Fitting a nanobody to a GyrI-like domain

This site on a GyrI-like domain-containing protein from Bacillaceae posed a problem of mixed chemistry. Aromatic rings lay among acidic and basic side chains, so a binder had to cover greasy surface without burying unpaired charges. All structures and binding effects described here were computed, not measured.

Target sequence: MLLSRRKSEIKHLVEPVKLIGAFKSSETKEDNGYWVCYEVRNFEDVPEGMVRLFTPAQMYAVLHYEGHASKIHQVYSHLHQWIEENGYNRLREKWSLEIYSKWTENEDNVKLCDPVD

Starting nanobody: EVKLVESGGGLVQPGGSLRLSCAASGSNTYLRSIGWYRQTPGKQRDLVADIPMFGFIYYGDSVKGRFTISRDNTKNTVYLQMNSLKPEDTAVYYCYGFSYGSDDYWGQGTQVTVSS

Structure prediction before any mutation:
């Protein structure tokens, strides 16, 4: 909400502009938090009250979901099952990403990206 | 770990109101979403309402306009205000939480009975 009101202050946005959620799957208080972000080409001219977040190059298992946000727990169950069945390991201490092309009251269009090795 | 404890269920006449509470406690109370499901005997649990940390509140079609979900982050408590209750709202109501680590948490359930 607040970040979208300040979008015009952000320089070097990557096009097409998408809202990105970033979080870690760890269970500790120190790792908890959901970061609402826009992707930028560089960290020059970061506006007051915003912070930078760097996500290094990483392999992701990706699932594209279109539907209501209330069902997302089921979608993650399917993604995690696929990861296990295909011999990958979830990296719970690395950044998971949610890349939104649509985020509305009735429907989301989002790529769910779990870091794996 | 997260523990969810419901309260506020009971017997009420049609047209009446109840307020359910769900208190969250434990090592990680920063849940992606928290909400309410309900279950009648022999049926699957139905999503009633869900309040995400970020995003839009959800209501099931049968309760929209009558039920209101709210959150008090200072108490780590979620409320379900149920107005204009109908006999078909009779069910066991479960608090449900979903963490960013993709863990599910369920409360013990509280009975709501709407009967003359």
């Amino acid at each position: 909400m607040l970040l979208s009101r300040r979008k015009s202050e952000i320089k070097h946005l990557v096009e097409p502009v998408k809202l990105i959620g970033a979080f870690k799957s760890s269970e500790t208080k120190e790792d908890n938090g959901y970061w609402v972000c826009y992707e930028v080409r560089n960290f020059e001219d970061v506006p007051e009250g915003m912070v930078r977040l760097f996500t290094p190059a990483q392999m992701y298992a990706v699932l594209h979901y279109e539907g209501h946000a209330s069902k997302i727990h089921q979608v993650y169950s399917h993604l995690h099952q696929w990861i296990e069945e295909n011999g990958y390991n979830r990296l719970r201490e690395k950044w998971s990403l949610e890349i939104y092309s649509k985020w509305t009251e009735n429907e989301d269009n989002v790529k769910l990206c779990d870091p794996v090795d | 770990e997260v523990k969810l404890v419901e309260s506020g269920g009971g017997l009420v006449q049609p047209g009446g109101s109840l307020r359910l509470s769900c208190a969250a406690s434990g090592s990680n109370t920063y849940l992606r979403s928290i909400g309410w499901y309900r279950q009648t005997p022999g049926k699957q649990r139905d999503l009633v309402a869900d309040i995400p940390m970020f995003g839009f509140i959800y209501y099931g079609d049968s309760v929209k306009g009558r039920f209101t979900i709210s959150r008090d982050n200072t108490k780590n408590t979620v409320y379900l205000q149920m107005n204009s209750l109908k006999p078909e709202d009779t069910a066991v109501y479960y608090c449900y939480g979903f963490s960013y680590g993709s863990d599910d948490y369920w409360g013990q359930g509280t009975q709501v009975t709407v009967s003359s």

Numbering runs sequentially along each chain, not by an antibody scheme. Each mutant was made from, and compared with, the best design so far, called the template. Replacements are always in the binder.

1. S27E, N28V, G55V and F98S came together. Binder N28 had hydrogen-bonded to target N32, and F98 had rested against target H73 and Y76. Predicted affinity was far lower. No reliable pose emerged, and losing either contact might have contributed.

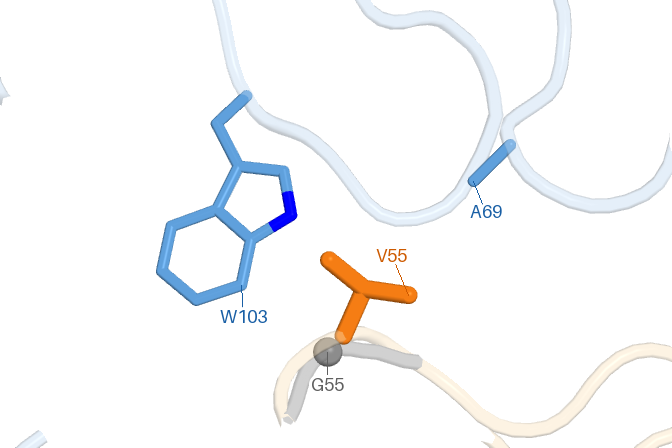
G55V, laid onto the template's pose, near target A69 and W103, with the old side chain gray, the new one orange and target residues blue. Only one of the repeated predictions is pictured each time, with dashes for its possible hydrogen bonds; a bond that most other predictions lack is treated as absent in the text.

2. F56R and G101S replaced a ring lying against target W103, T104 and E105 and a glycine grazing target S25, R90 and R92. The mutant underperformed badly in silico. It could not be placed confidently, leaving the cause unclear.

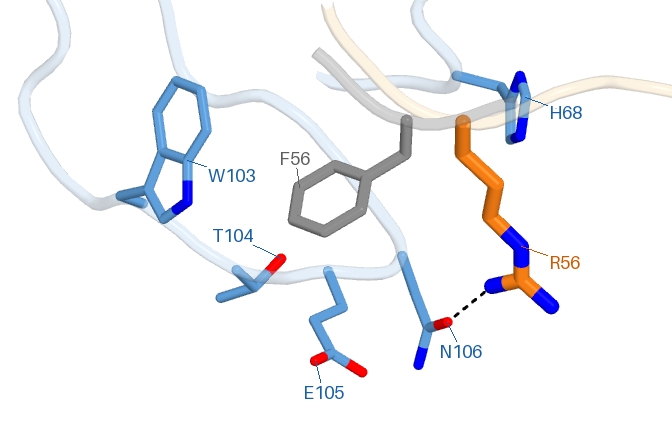
F56R beside target W103, T104 and E105.

3. R32H and G55W altered an arginine salt-bridged to target E98 and a glycine just reaching target W103. The pair was predicted to be strongly deleterious. The pose was uncertain, but histidine, being short and mostly neutral, probably could not keep the bridge.

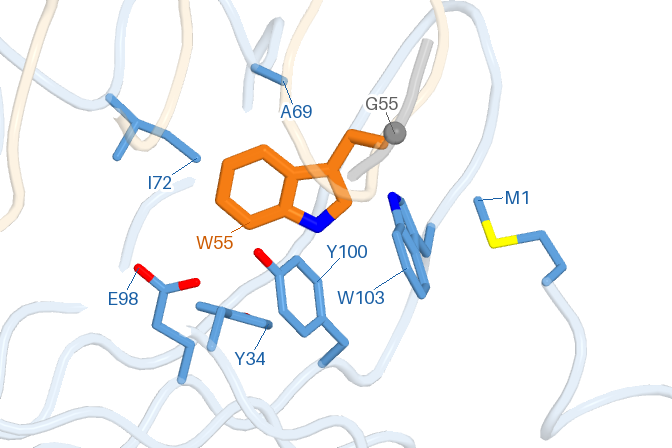
G55W amid target Y34, I72, Y100 and W103.

4. R32H was next paired with F54W, at a ring that touched target Y34. Predicted affinity fell steeply, with no dependable pose. Loss of the positive charge was again a suspect, although the larger ring could also have mattered.

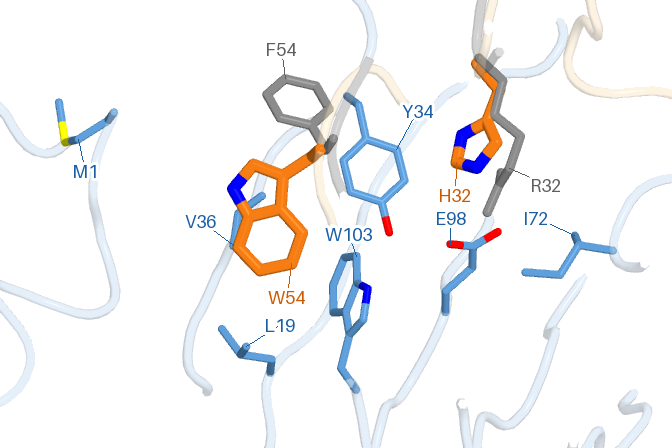
F54W and R32H with target Y34, I72 and E98.

5. F56I and Y58Q changed two CDR2 rings, one against target W103 through E105, the other against target H68 and S70. They were expected to reduce affinity greatly. No trustworthy complex was available to show why.

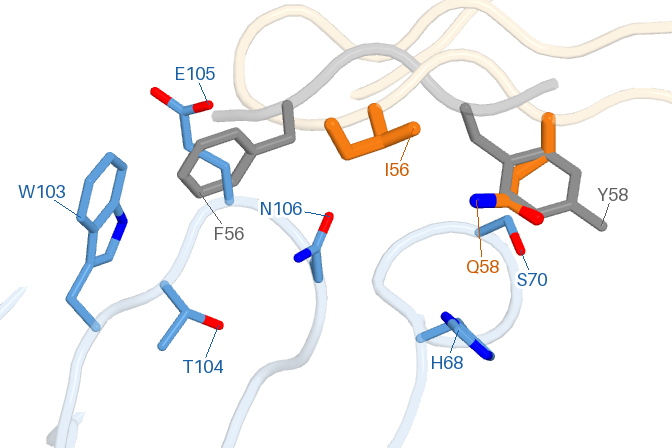
F56I and Y58Q near target H68, S70 and W103.

6. G55A, Y100F, G101L and S102D altered three marginal contacts and a tyrosine lying on target F23 and Y34. The set was predicted to be very harmful. The binding geometry was unresolved, though replacing two glycines may have restricted the loops.

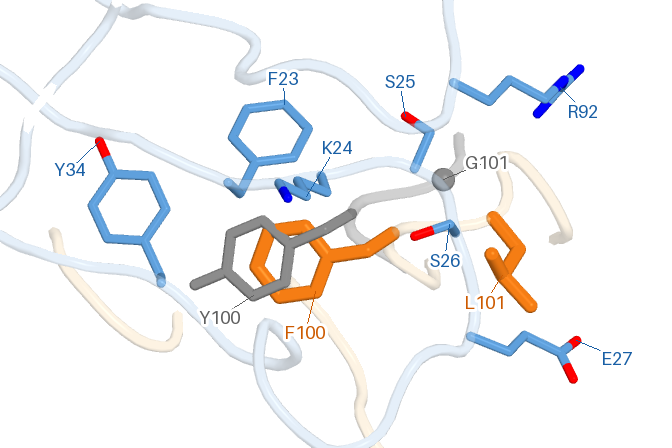
Y100F and G101L near target F23, Y34 and R92.

7. N28D and Y96R put charges where the binder had hydrogen-bonded to target N32 and leaned on target H73. This mutant underperformed in silico. It lacked a convincing pose; perhaps those contacts were better served by the neutral originals.

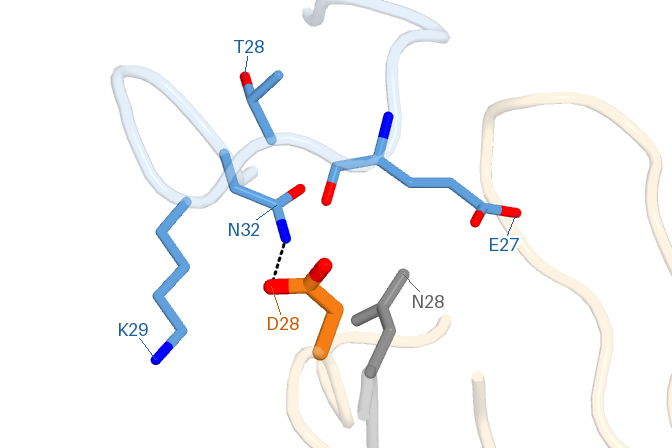
N28D beside target E27, K29 and N32.

8. Y100L and S102L replaced the tyrosine on target F23 and Y34 and a serine skimming target Y76, H80 and R90. Predicted affinity was higher, and this became the template. Binder L100 covered target F23, G33 and Y34, while L102 met target F23, Y76 and H80, suggesting that the leucines fitted this aromatic patch well. Binder Y96 gained a hydrogen bond to target H73, and D103 a salt bridge to target R92, although some CDR1 and CDR2 packing disappeared.

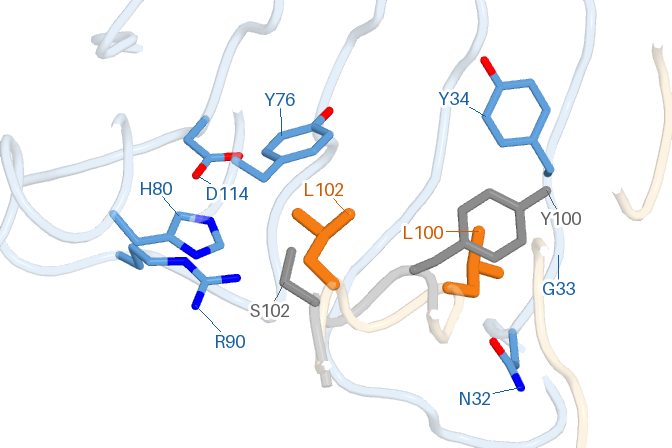
Y100L and S102L with target G33, Y34, Y76 and H80.

9. N28R and Y96S replaced the hydrogen-bond partners of target N32 and H73. The combination was predicted to be deleterious. Neither new side chain held a lasting contact, and binder D103 lost its bridge to target R92, which together probably explained the decline.

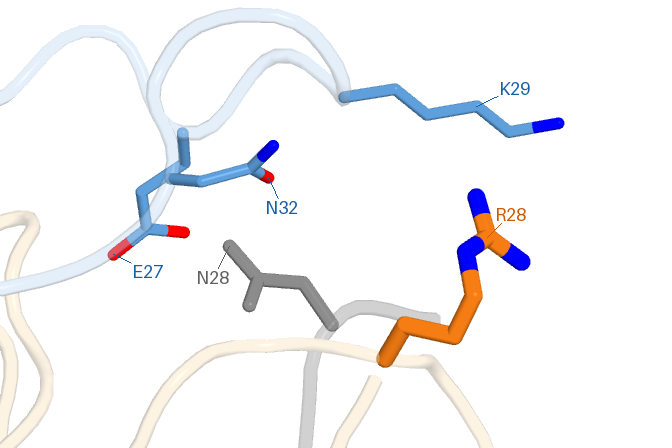
N28R near target E27, K29 and N32.

10. G55R and S99L enlarged small residues that had only brushed target W103 and E27, respectively. Predicted affinity was much lower. Crowding was plausible, but there was no credible pose to confirm it.

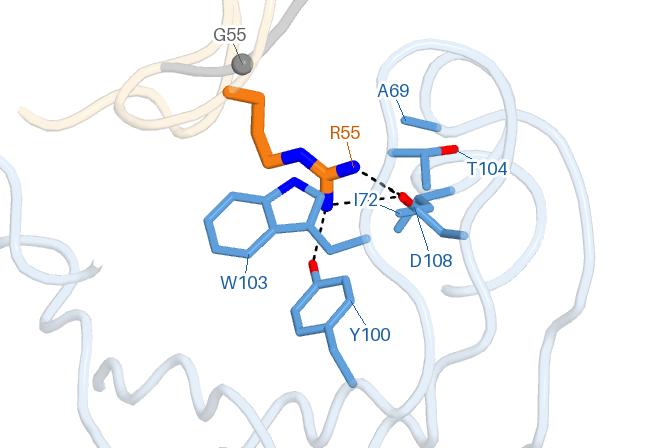
G55R among target A69, W103 and D108.

11. D50N and L102I were conservative replacements, the first facing target S70, the second target F23, Y76 and H80. The mutant underperformed severely in silico. Binder N50 made no stable contact, I102 lost target F23, and binder F98 lost target Y76. Charge at the first position or branching at the second may have been decisive.

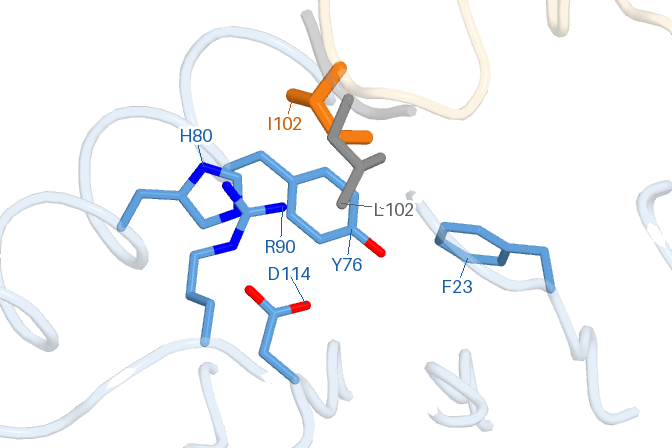
L102I with target F23, Y76 and H80.

12. N28L, L100A, G101L and D104E were combined. Binder N28 had bonded to target N32, L100 had covered target F23, G33 and Y34, and the G101 backbone had bonded to target R92. A large loss of affinity was predicted. The pose was indeterminate, but alanine would probably leave the aromatic patch underfilled.

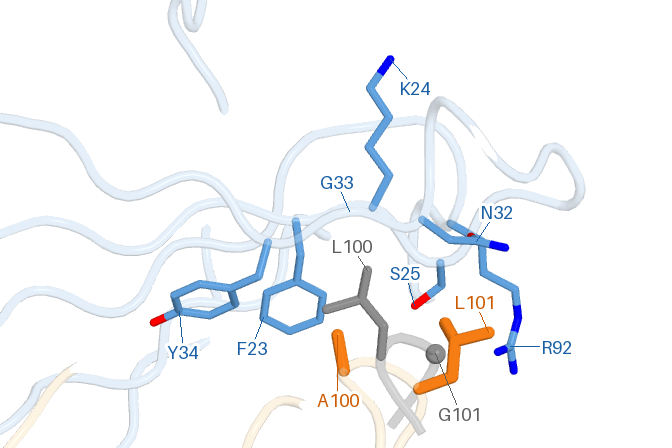
L100A and G101L near target F23, Y34 and R92.

13. P52L and F56R replaced a proline without persistent contacts and the ring on target T104 and E105. The mutant outperformed the template in silico and succeeded it. Binder L52 reached target A69 and S70, and D50 gained a hydrogen bond to that serine. Binder R56 lay along target W103 and E105, bonded to the target's T104 backbone and paired with its D108, apparently suiting this acidic edge. Since F56R had also appeared in mutant 2, its value seemed to depend on the accompanying residues.

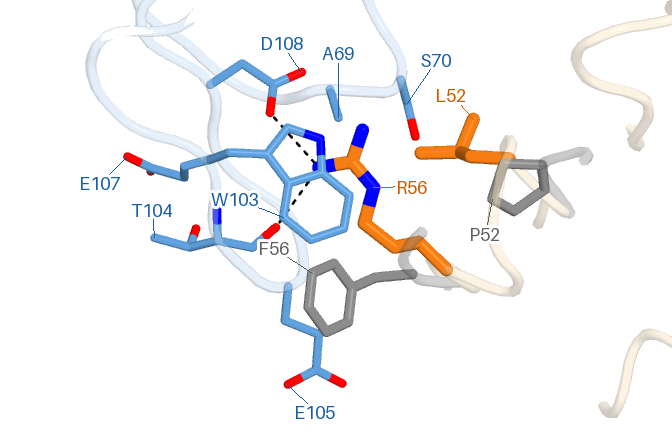
F56R and P52L with target A69, S70, W103 and D108.

14. L31F, R32K, Y58I and G101S followed. Binder L31 had no regular partner, R32 bridged to target E98, Y58 grazed target H68, S70 and N106, and the G101 backbone bonded to target E27 and R92. The set was predicted to be beneficial and was carried forward. Binder K32 kept the bridge, I58 settled against target H68 and N106, and S101 leaned on target E27 while keeping the bond to target R92. Binder F31 remained unengaged, and Y37 lost a hydrogen bond to target H73. Closer packing may have helped, but no replacement could be credited alone.

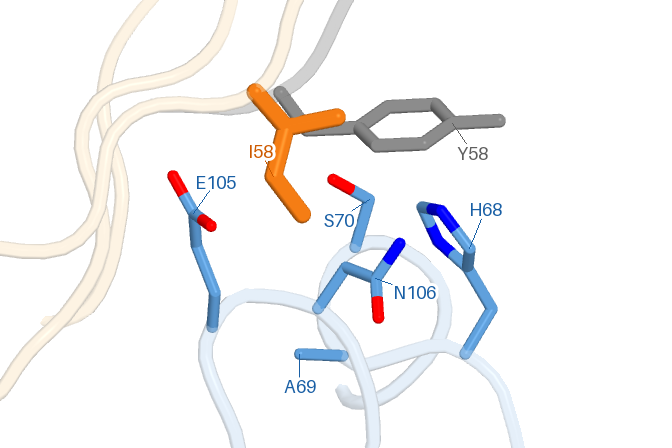
Y58I beside target H68, S70 and N106.

15. L52W, M53F, R56S and L100Y changed residues whose partners included target A69, Y34, D108 and F23, respectively. They were expected to reduce affinity sharply. No secure pose resulted; serine could not replace the arginine's charge, and three added rings may have crowded the interface.

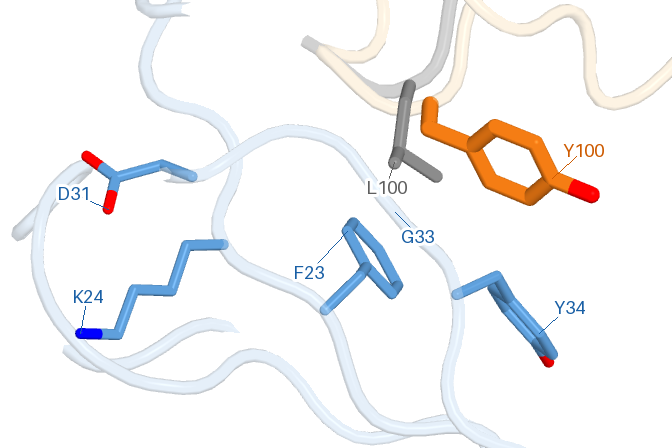
L100Y near target F23, G33 and Y34.

16. D50V, Y96F, F98N and D103G altered the hydrogen-bond partner of target S70, two rings on target H73 and the salt-bridge partner of target R92. Predicted affinity was far lower. Binder F96 still met target H73, but N98 lacked the contact with target Y76, both polar links vanished, and L102 lost target F23. These losses probably added up.

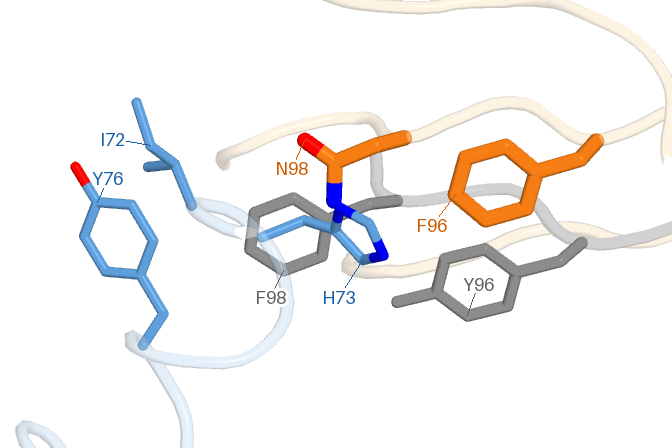
F98N and Y96F with target I72, H73 and Y76.

17. T29V and L100F replaced an unengaged threonine and the leucine on target F23, G33 and Y34. The pair was predicted to be harmful. Binder F100 retained only target Y34, and binder Y30 lost its packing, suggesting that the flat ring fitted less well than leucine.

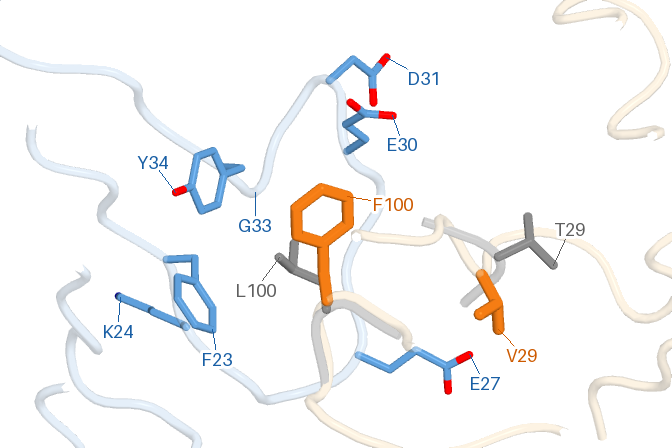
L100F and T29V with target F23, G33 and Y34.

The best design was mutant 14, carrying L31F, R32K, P52L, F56R, Y58I, Y100L, G101S and S102L. It far outperformed the start in silico, with moderate confidence in its modelled interface.

Final sequence: EVKLVESGGGLVQPGGSLRLSCAASGSNTYFKSIGWYRQTPGKQRDLVADILMFGRIIYGDSVKGRFTISRDNTKNTVYLQMNSLKPEDTAVYYCYGFSLSLDDYWGQGTQVTVSS

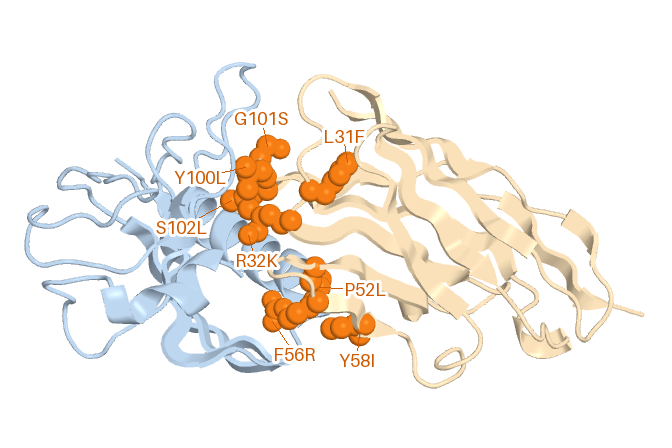
The final complex, with the target pale blue, the binder pale orange and side chains differing from the start as orange spheres.

The predictions favored hydrophobic packing flanked by matched charges. In CDR3, that meant leucines at 100 and 102 against target F23, Y34, Y76 and H80, and rings at 96 and 98 against target H73. In CDR2, it meant nonpolar side chains at 52, 53, 54 and 58, with D50 hydrogen-bonded to target S70. The preferred charges were lysine or arginine at binder 32 for target E98, arginine at 56 (alongside L52) for target D108, and aspartate at 103 for target R92.

The predictions disfavored mutants that replaced binder G55, put histidine at 32, removed the rings at 96 or 98, or exchanged either CDR3 leucine. Because every mutant carried several replacements, these preferences remain inferences from combinations.